# Side-chain requirements of a minibinder against an NTF2 family protein

The target is a nuclear transport factor 2 (NTF2) family protein from Phenylobacterium sp., and the sequence used here may represent one domain of it.

Target sequence: MTIETDLLALEDQFWTGGPEAYIAHADASCLVVFAGMAAVMDRDAIAKTAEKGRWKDVRLTPTGFLQLAPSVAVVAYDAEATRKDGAAHKARVSSTYVKRDDGWKLAAHQQTEIAAEET

The starting binder, a 67-residue minibinder: NRRIRRLKRMIDFVADDIIDTIDEYQRVARRGNGSPEELRRLQRDLRRLFALLNRLTRELEAAEAQQ

Computed backbone of the complex, before any changes:
């Protein structure tokens, strides 16, 4: 069991789960970067945007890991998923975690959408 | 409590708007014929919606703490 493996399991819960994943595993405030914008969001607010089943066929392929301090780590991966209505989604992701008394908490999440082209 | 119920409904609407706006941004960006002005408008909309969601969820937390 590695920190990288643990954090990737949390990322999978964020992609495949509902609001409860954020309530349990996001830090009190989290920087989110995607769709051409960045915002600092409260955990409760982010959880409201979560919808179980929003993504199908989720695949996360690790591309990097960096532990900056005993309590600070960054995981990176490529994500592939299908929206509910069949549209493909691909993104390169980095997520920053801080360790709190009750576990690792998501503190920043960044996605850069990439083409879903297969050729 | 009527206020709490109203806040929950508003939060649900704003969260849905955020999801729809993200999807629209991604569609426009993928088309390759979306104007830079349209993308900037969608970005401004997203920033406003996220800020509103933060405010509403803080207000709901405060209202629930008063019960």
């Amino acid at each position: 069991m590695t920190i990288e493996t643990d954090l990737l399991a949390l990322e999978d819960q964020f992609w495949t789960g509902g609001p409860e994943a954020y309530i349990a595993h996001a830090d009190a405030s989290c920087l989110v970067v995607f769709a051409g914008m960045a915002a600092v969001m409260d955990r409760d607010a982010i959880a409201k945007t979560a919808e179980k089943g929003r993504w199908k066929d989720v695949r996360l392929t690790p591309t990097g890991f960096l532990q900056l301090a005993p309590s600070v780590a960054v995981v990176a991966y490529d994500a592939e998923a299908t929206r509910k209505d069949g549209a493909a989604h691909k993104a390169r992701v980095s997520s920053t975690y801080v360790k709190r008394d009750d576990g690792w908490k998501l503190a920043a999440h960044q996605q850069t959408e990439i083409a879903a082209e297969e050729t | 409590n009527r206020r709490i119920r109203r806040l929950k409904r508003m939060i649900d609407f704003v969260a849905d708007d955020i999801i729809d706006t993200i999807d629209e941004y991604q569609r426009v960006a993928r088309r390759g014929n979306g104007s830079p002005e349209e993308l900037r408008r969608l970005q401004r909309d997203l920033r406003r919606l996220f800020a509103l969601l933060n405010r509403l969820t803080r207000e709901l937390e405060a209202a629930e703490a008063q019960q």

The site centres on target strand residues F34, M37, A39 and M41, with a loop at A35 and G36. A neighbouring target helix presents D44, A45, K48 and T49, while R83, H89 and E113 form a polar patch. The binder meets this surface with two helices. Each round mutates the running best, which is replaced only by a superior variant. All structures and binding outcomes described here are computational predictions, not measurements.

## Helix 2 and the target strands

Round 1 introduces R47E in binder helix 2 and is inferior to the starting design by the score. R47 rests against target M37, whereas glutamate only grazes G36 and M37. The longer arginine probably covers the methionine better, although the charge reversal may also matter.

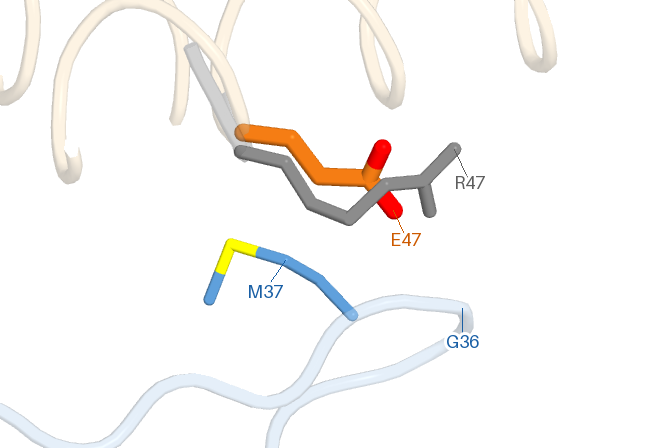
R47E beside target G36 and M37, with the old side chain gray, the new one orange and target residues blue. Dashes in these pictures mark polar contacts in a single prediction; only those that persist from model to model count as bonds in the text.

R58S, further along helix 2, also proves inferior in round 2. The arginine forms a salt bridge with target D42, which serine scarcely reaches. A short, neutral side chain cannot replace that charge pairing, which likely explains the decline.

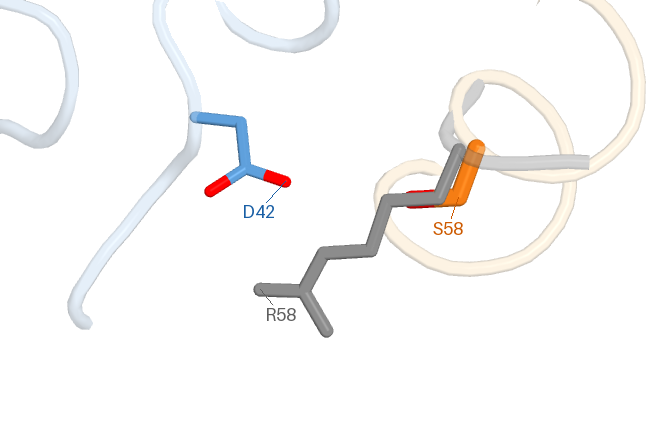
R58S shown with target D42.

In round 3, N54H on the same helix is far inferior by the score. N54 hydrogen-bonds to the backbone of target V40 and D42 and lies against M41, but the variant cannot be placed reliably on the target. Backbone partners have little freedom to adjust, so a bulkier ring may be unable to reproduce the geometry of the amide.

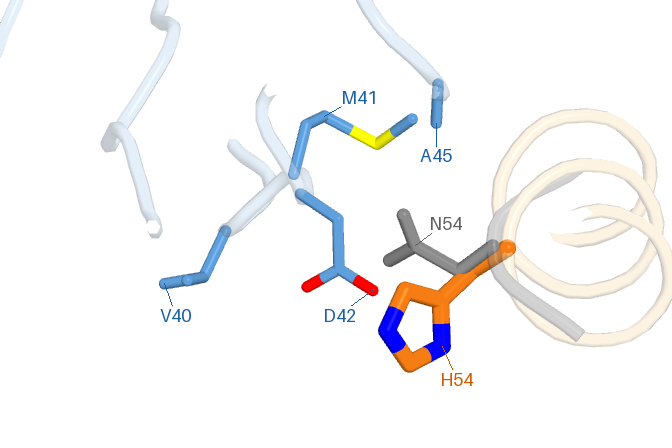
N54H laid onto the earlier design's pose, with target V40, M41, D42 and A45.

## The central surface and its borders

Round 4 pairs R30A in helix 1 with T57S in helix 2, and the result is inferior. Alanine gives up the salt bridge from R30 to target E113, while also removing a positive charge near target R83. Serine keeps the threonine's contact with target A45. The lost bridge is a plausible cause, but the two mutations are not tested separately.

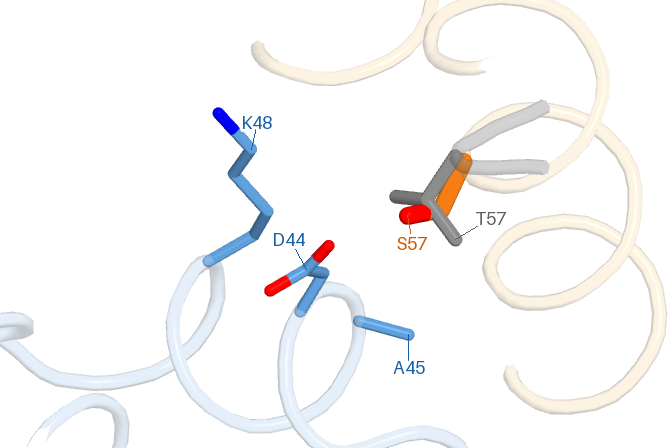
T57S beside target D44, A45 and K48.

Round 5 makes F50M in helix 2, which is superior by the score and becomes the running best. F50 sits against target F34, M37 and M41, and methionine retains all of these while adding A39. Binder L46 also gains contact with target F34, though binder Q43 stops packing against target G36. A flexible nonpolar chain may follow this uneven hydrophobic surface more closely than a rigid ring.

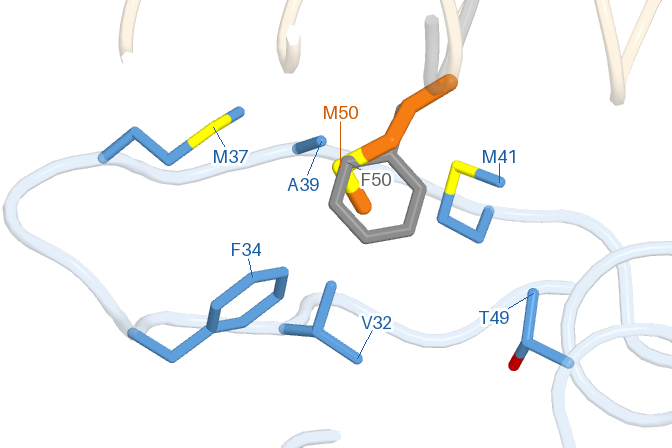
F50M among target V32, F34, M37, A39, M41 and T49.

Combining L46I and R58M in helix 2, round 6 is far inferior to the new running best. Beforehand, L46 touches target F34 and M37, and R58 pairs with target D42; afterwards, no dependable binding arrangement is predicted. Methionine cannot form the salt bridge, and the β-branched isoleucine may fit awkwardly, but the share of each is unknown.

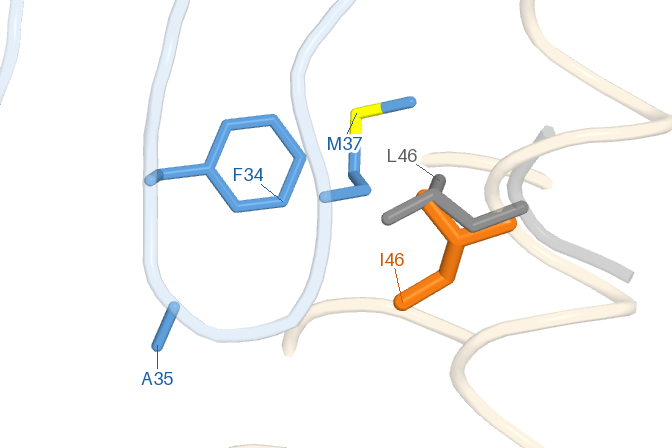
L46I shown with target F34, A35 and M37.

Round 7 tests Y25F in helix 1 and leaves the score essentially unchanged. Tyrosine lies against target A35, and phenylalanine against both A35 and G36. The ring seems sufficient to cover this loop, with little contribution from the hydroxyl. The running best keeps Y25.

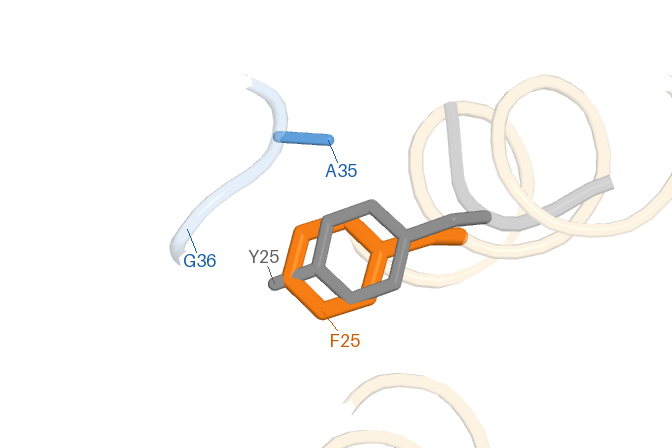
Y25F beside target A35 and G36.

## Along the length of helix 2

L53A, in round 8, is inferior by the score. Leucine spans target M41 and A45, while alanine only brushes A45. The contacts of binder L46 with target F34 and of binder M50 with target A39 also disappear. This suggests that the leucine both fills space between the target's strand and helix and steadies the packing nearby.

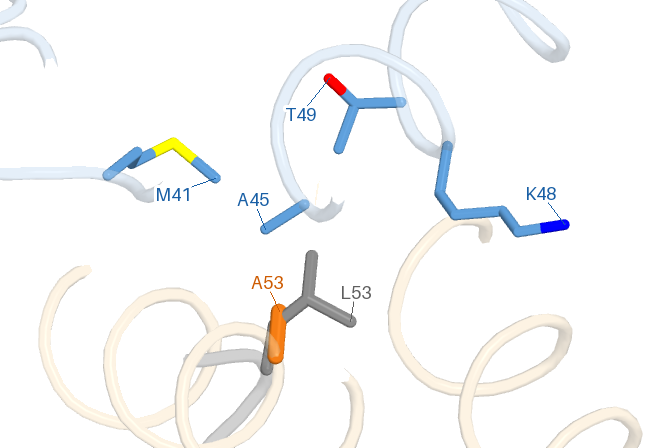
L53A with target M41, A45, K48 and T49.

Round 9 introduces E61K near the end of helix 2 and yields a superior design. E61 places a negative charge close to target D44, whereas lysine forms a salt bridge with it. Binder Q43 also regains its packing against target G36. Replacing repulsion with attraction is the likely benefit, and E61K joins F50M in the running best.

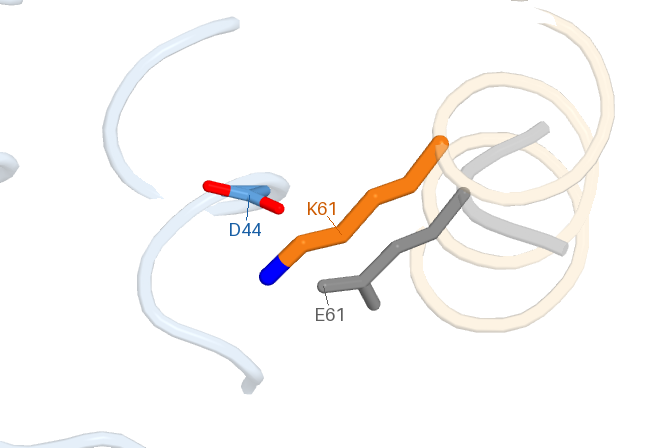
E61K beside target D44.

In round 10, L46G is about level with the running best and is not retained. Leucine contacts target F34 and M37, but glycine hardly meets M37. Binder M50 loses target F34, while binder Q26 gains target A35. The contacts do not readily explain why losing so much packing costs so little.

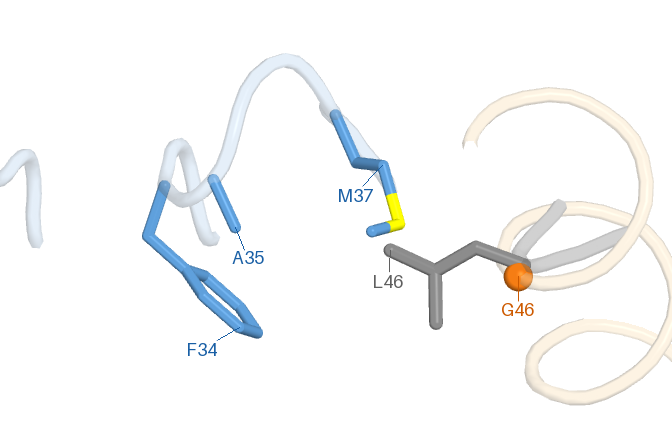
L46G with target F34, A35 and M37.

The score is similarly unmoved by binder mutation D45E in round 11, which is set aside. Neither acid makes a lasting contact with the target, and only the packing of binder Q43 against target G36 is lost. A neutral result is consistent with conserving charge outside the interface.

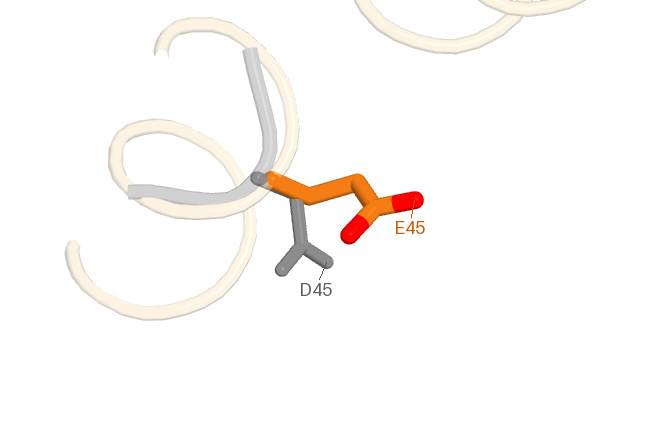
D45E on the binder, with no target residue close enough to be drawn.

## Helix 1 and the target helix

Round 12 places A15G in helix 1, and the variant is inferior by the score. The alanine methyl group rests on target T49 in the running best, whereas glycine has no persistent contact. Glycine also favors helices less than alanine does, so both lost packing and added flexibility could contribute.

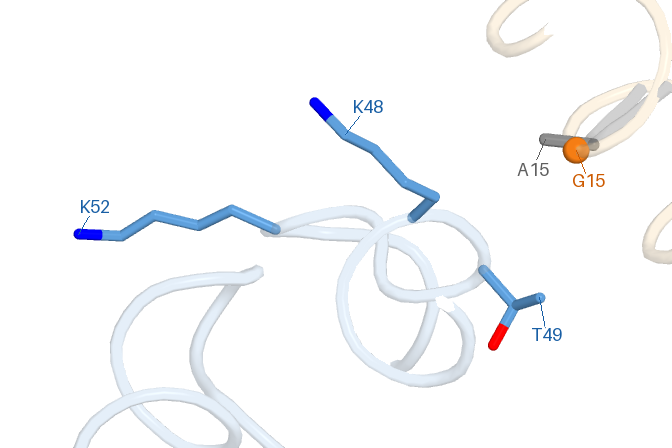
A15G near target K48, T49 and K52.

Round 13 combines D12I and D23E in helix 1, with no appreciable change in the score. D12 forms a salt bridge with target K52 and D23 lightly touches target R83, but neither replacement engages the target steadily. Binder A15 picks up contact with target K48. The bridge may be worth little, as exposed ones often are, or its loss may be offset. Neither mutation is kept.

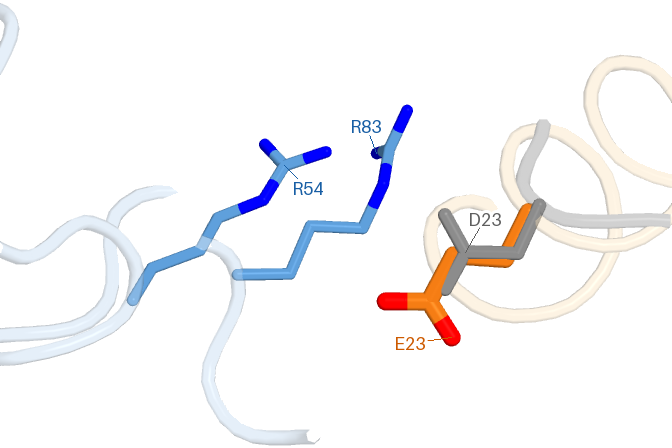
D23E shown with target R54 and R83.

I11A, in round 14, is likewise comparable to the running best and is not adopted. Alanine contacts target K48, just as isoleucine does. Binder D12 gains a salt bridge to that lysine and binder Y25 a hydrogen bond to the backbone of target A35, while binder Q43 loses its packing against target G36. Bulk therefore appears unnecessary at this helix 1 position.

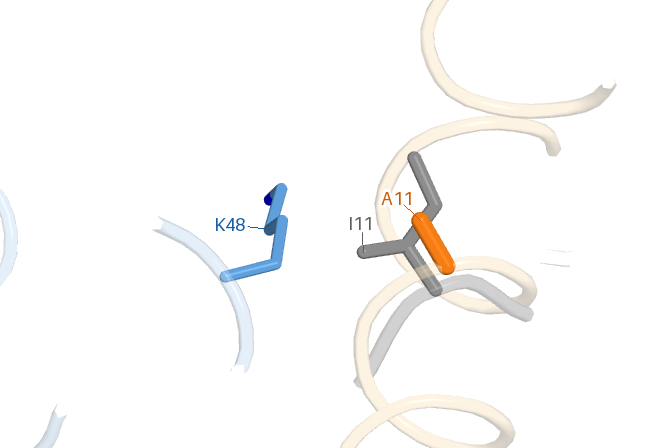
I11A beside target K48.

## The polar patch and neighbouring surfaces

Round 15 brings I19V and Q26R together in helix 1 and is superior by the score. I19 leans on target K52, while the smaller valine meets target T49. Q26 hydrogen-bonds to target R83, whereas arginine makes only glancing contacts with target F34, W55, H89, Q111 and E113. Binder A15 gains target K48, and binder Q43 ceases to pack against target G36.

Valine may seat the helix better, and arginine may benefit from the negative charge of target E113, but the contacts offer no clear explanation and neither mutation can be credited alone. Both enter the running best.

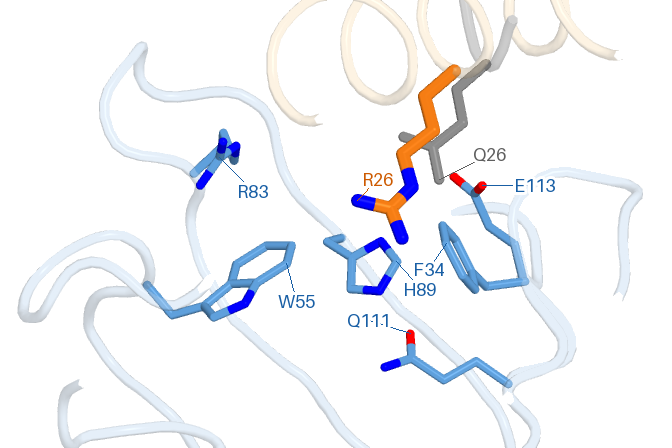
Q26R among target F34, W55, R83, H89, Q111 and E113.

Round 16 revisits I11A and L46G together, one on each helix, and roughly ties with the running best. Position 11 still contacts target K48, while position 46 nearly loses target M37. Binder D12 gains a salt bridge to target K48, and binder A15 and I22 reach target T49 and M37, respectively. These neighbours may compensate for the smaller side chains. The pair is not carried forward.

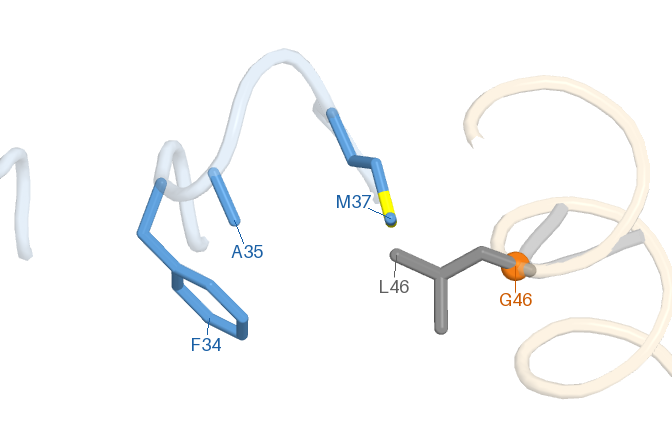
L46G shown beside target F34, A35 and M37.

In round 17, the helix 1 pair Y25F and R30K is inferior by the score. Either ring covers target A35 and G36, but lysine keeps neither the hydrogen bond from R30 to target H89 nor its salt bridge to E113. Binder R26 now lies near the like charge of target R83, and binder V19 loses target T49, although binder D12 and D16 gain salt bridges to target K52. Since Y25F alone is neutral in an earlier background, R30K is the likelier cause, perhaps because lysine lacks the reach and hydrogen-bonding geometry of arginine.

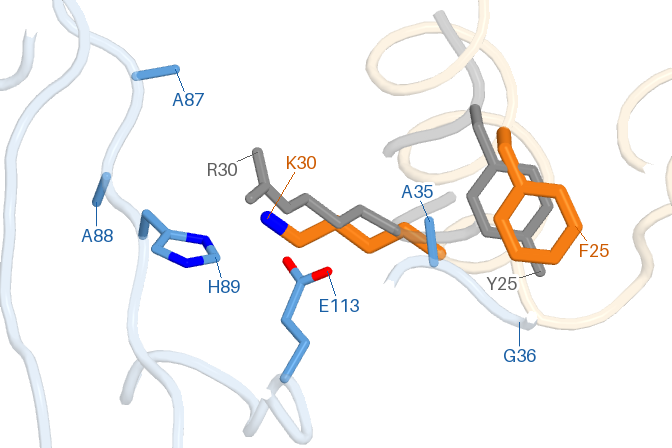
R30K and Y25F with target A35, G36, A87, A88, H89 and E113.

## The interface as a whole

The best design overall is that of round 15, carrying I19V, Q26R, F50M and E61K. It is far superior to the starting design by the score, and its interface is predicted with confidence.

Final sequence: NRRIRRLKRMIDFVADDIVDTIDEYRRVARRGNGSPEELRRLQRDLRRLMALLNRLTRELKAAEAQQ

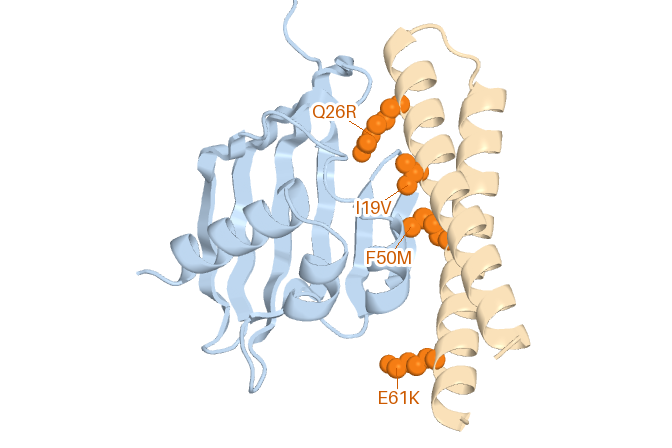
The final complex, with the target pale blue, the binder pale orange and side chains that differ from the start as orange spheres.

On binder helix 2, the predictions favor a flexible methionine at 50 over target F34, M37, A39 and M41, a leucine at 53 against target A45, and an asparagine at 54 bonded to the target backbone. Arginine is preferred to glutamate at 47 and to serine at 58, where it pairs with target D42. Lysine is preferred to glutamate at 61, although its bridge to target D44 is not among the final contacts, so removing repulsion may matter more.

On helix 1, they favor alanine at 15 against the target helix, valine at 19 together with arginine at 26, and probably arginine at 30, facing target H89 and E113. Binder position 25 accepts either aromatic ring tried, and positions 11 and 46 tolerate smaller residues. The changes to avoid for predicted binding are histidine at 54, the combination of L46I and R58M, trimming positions 15 or 53, and giving up the arginines that face target D42 and E113.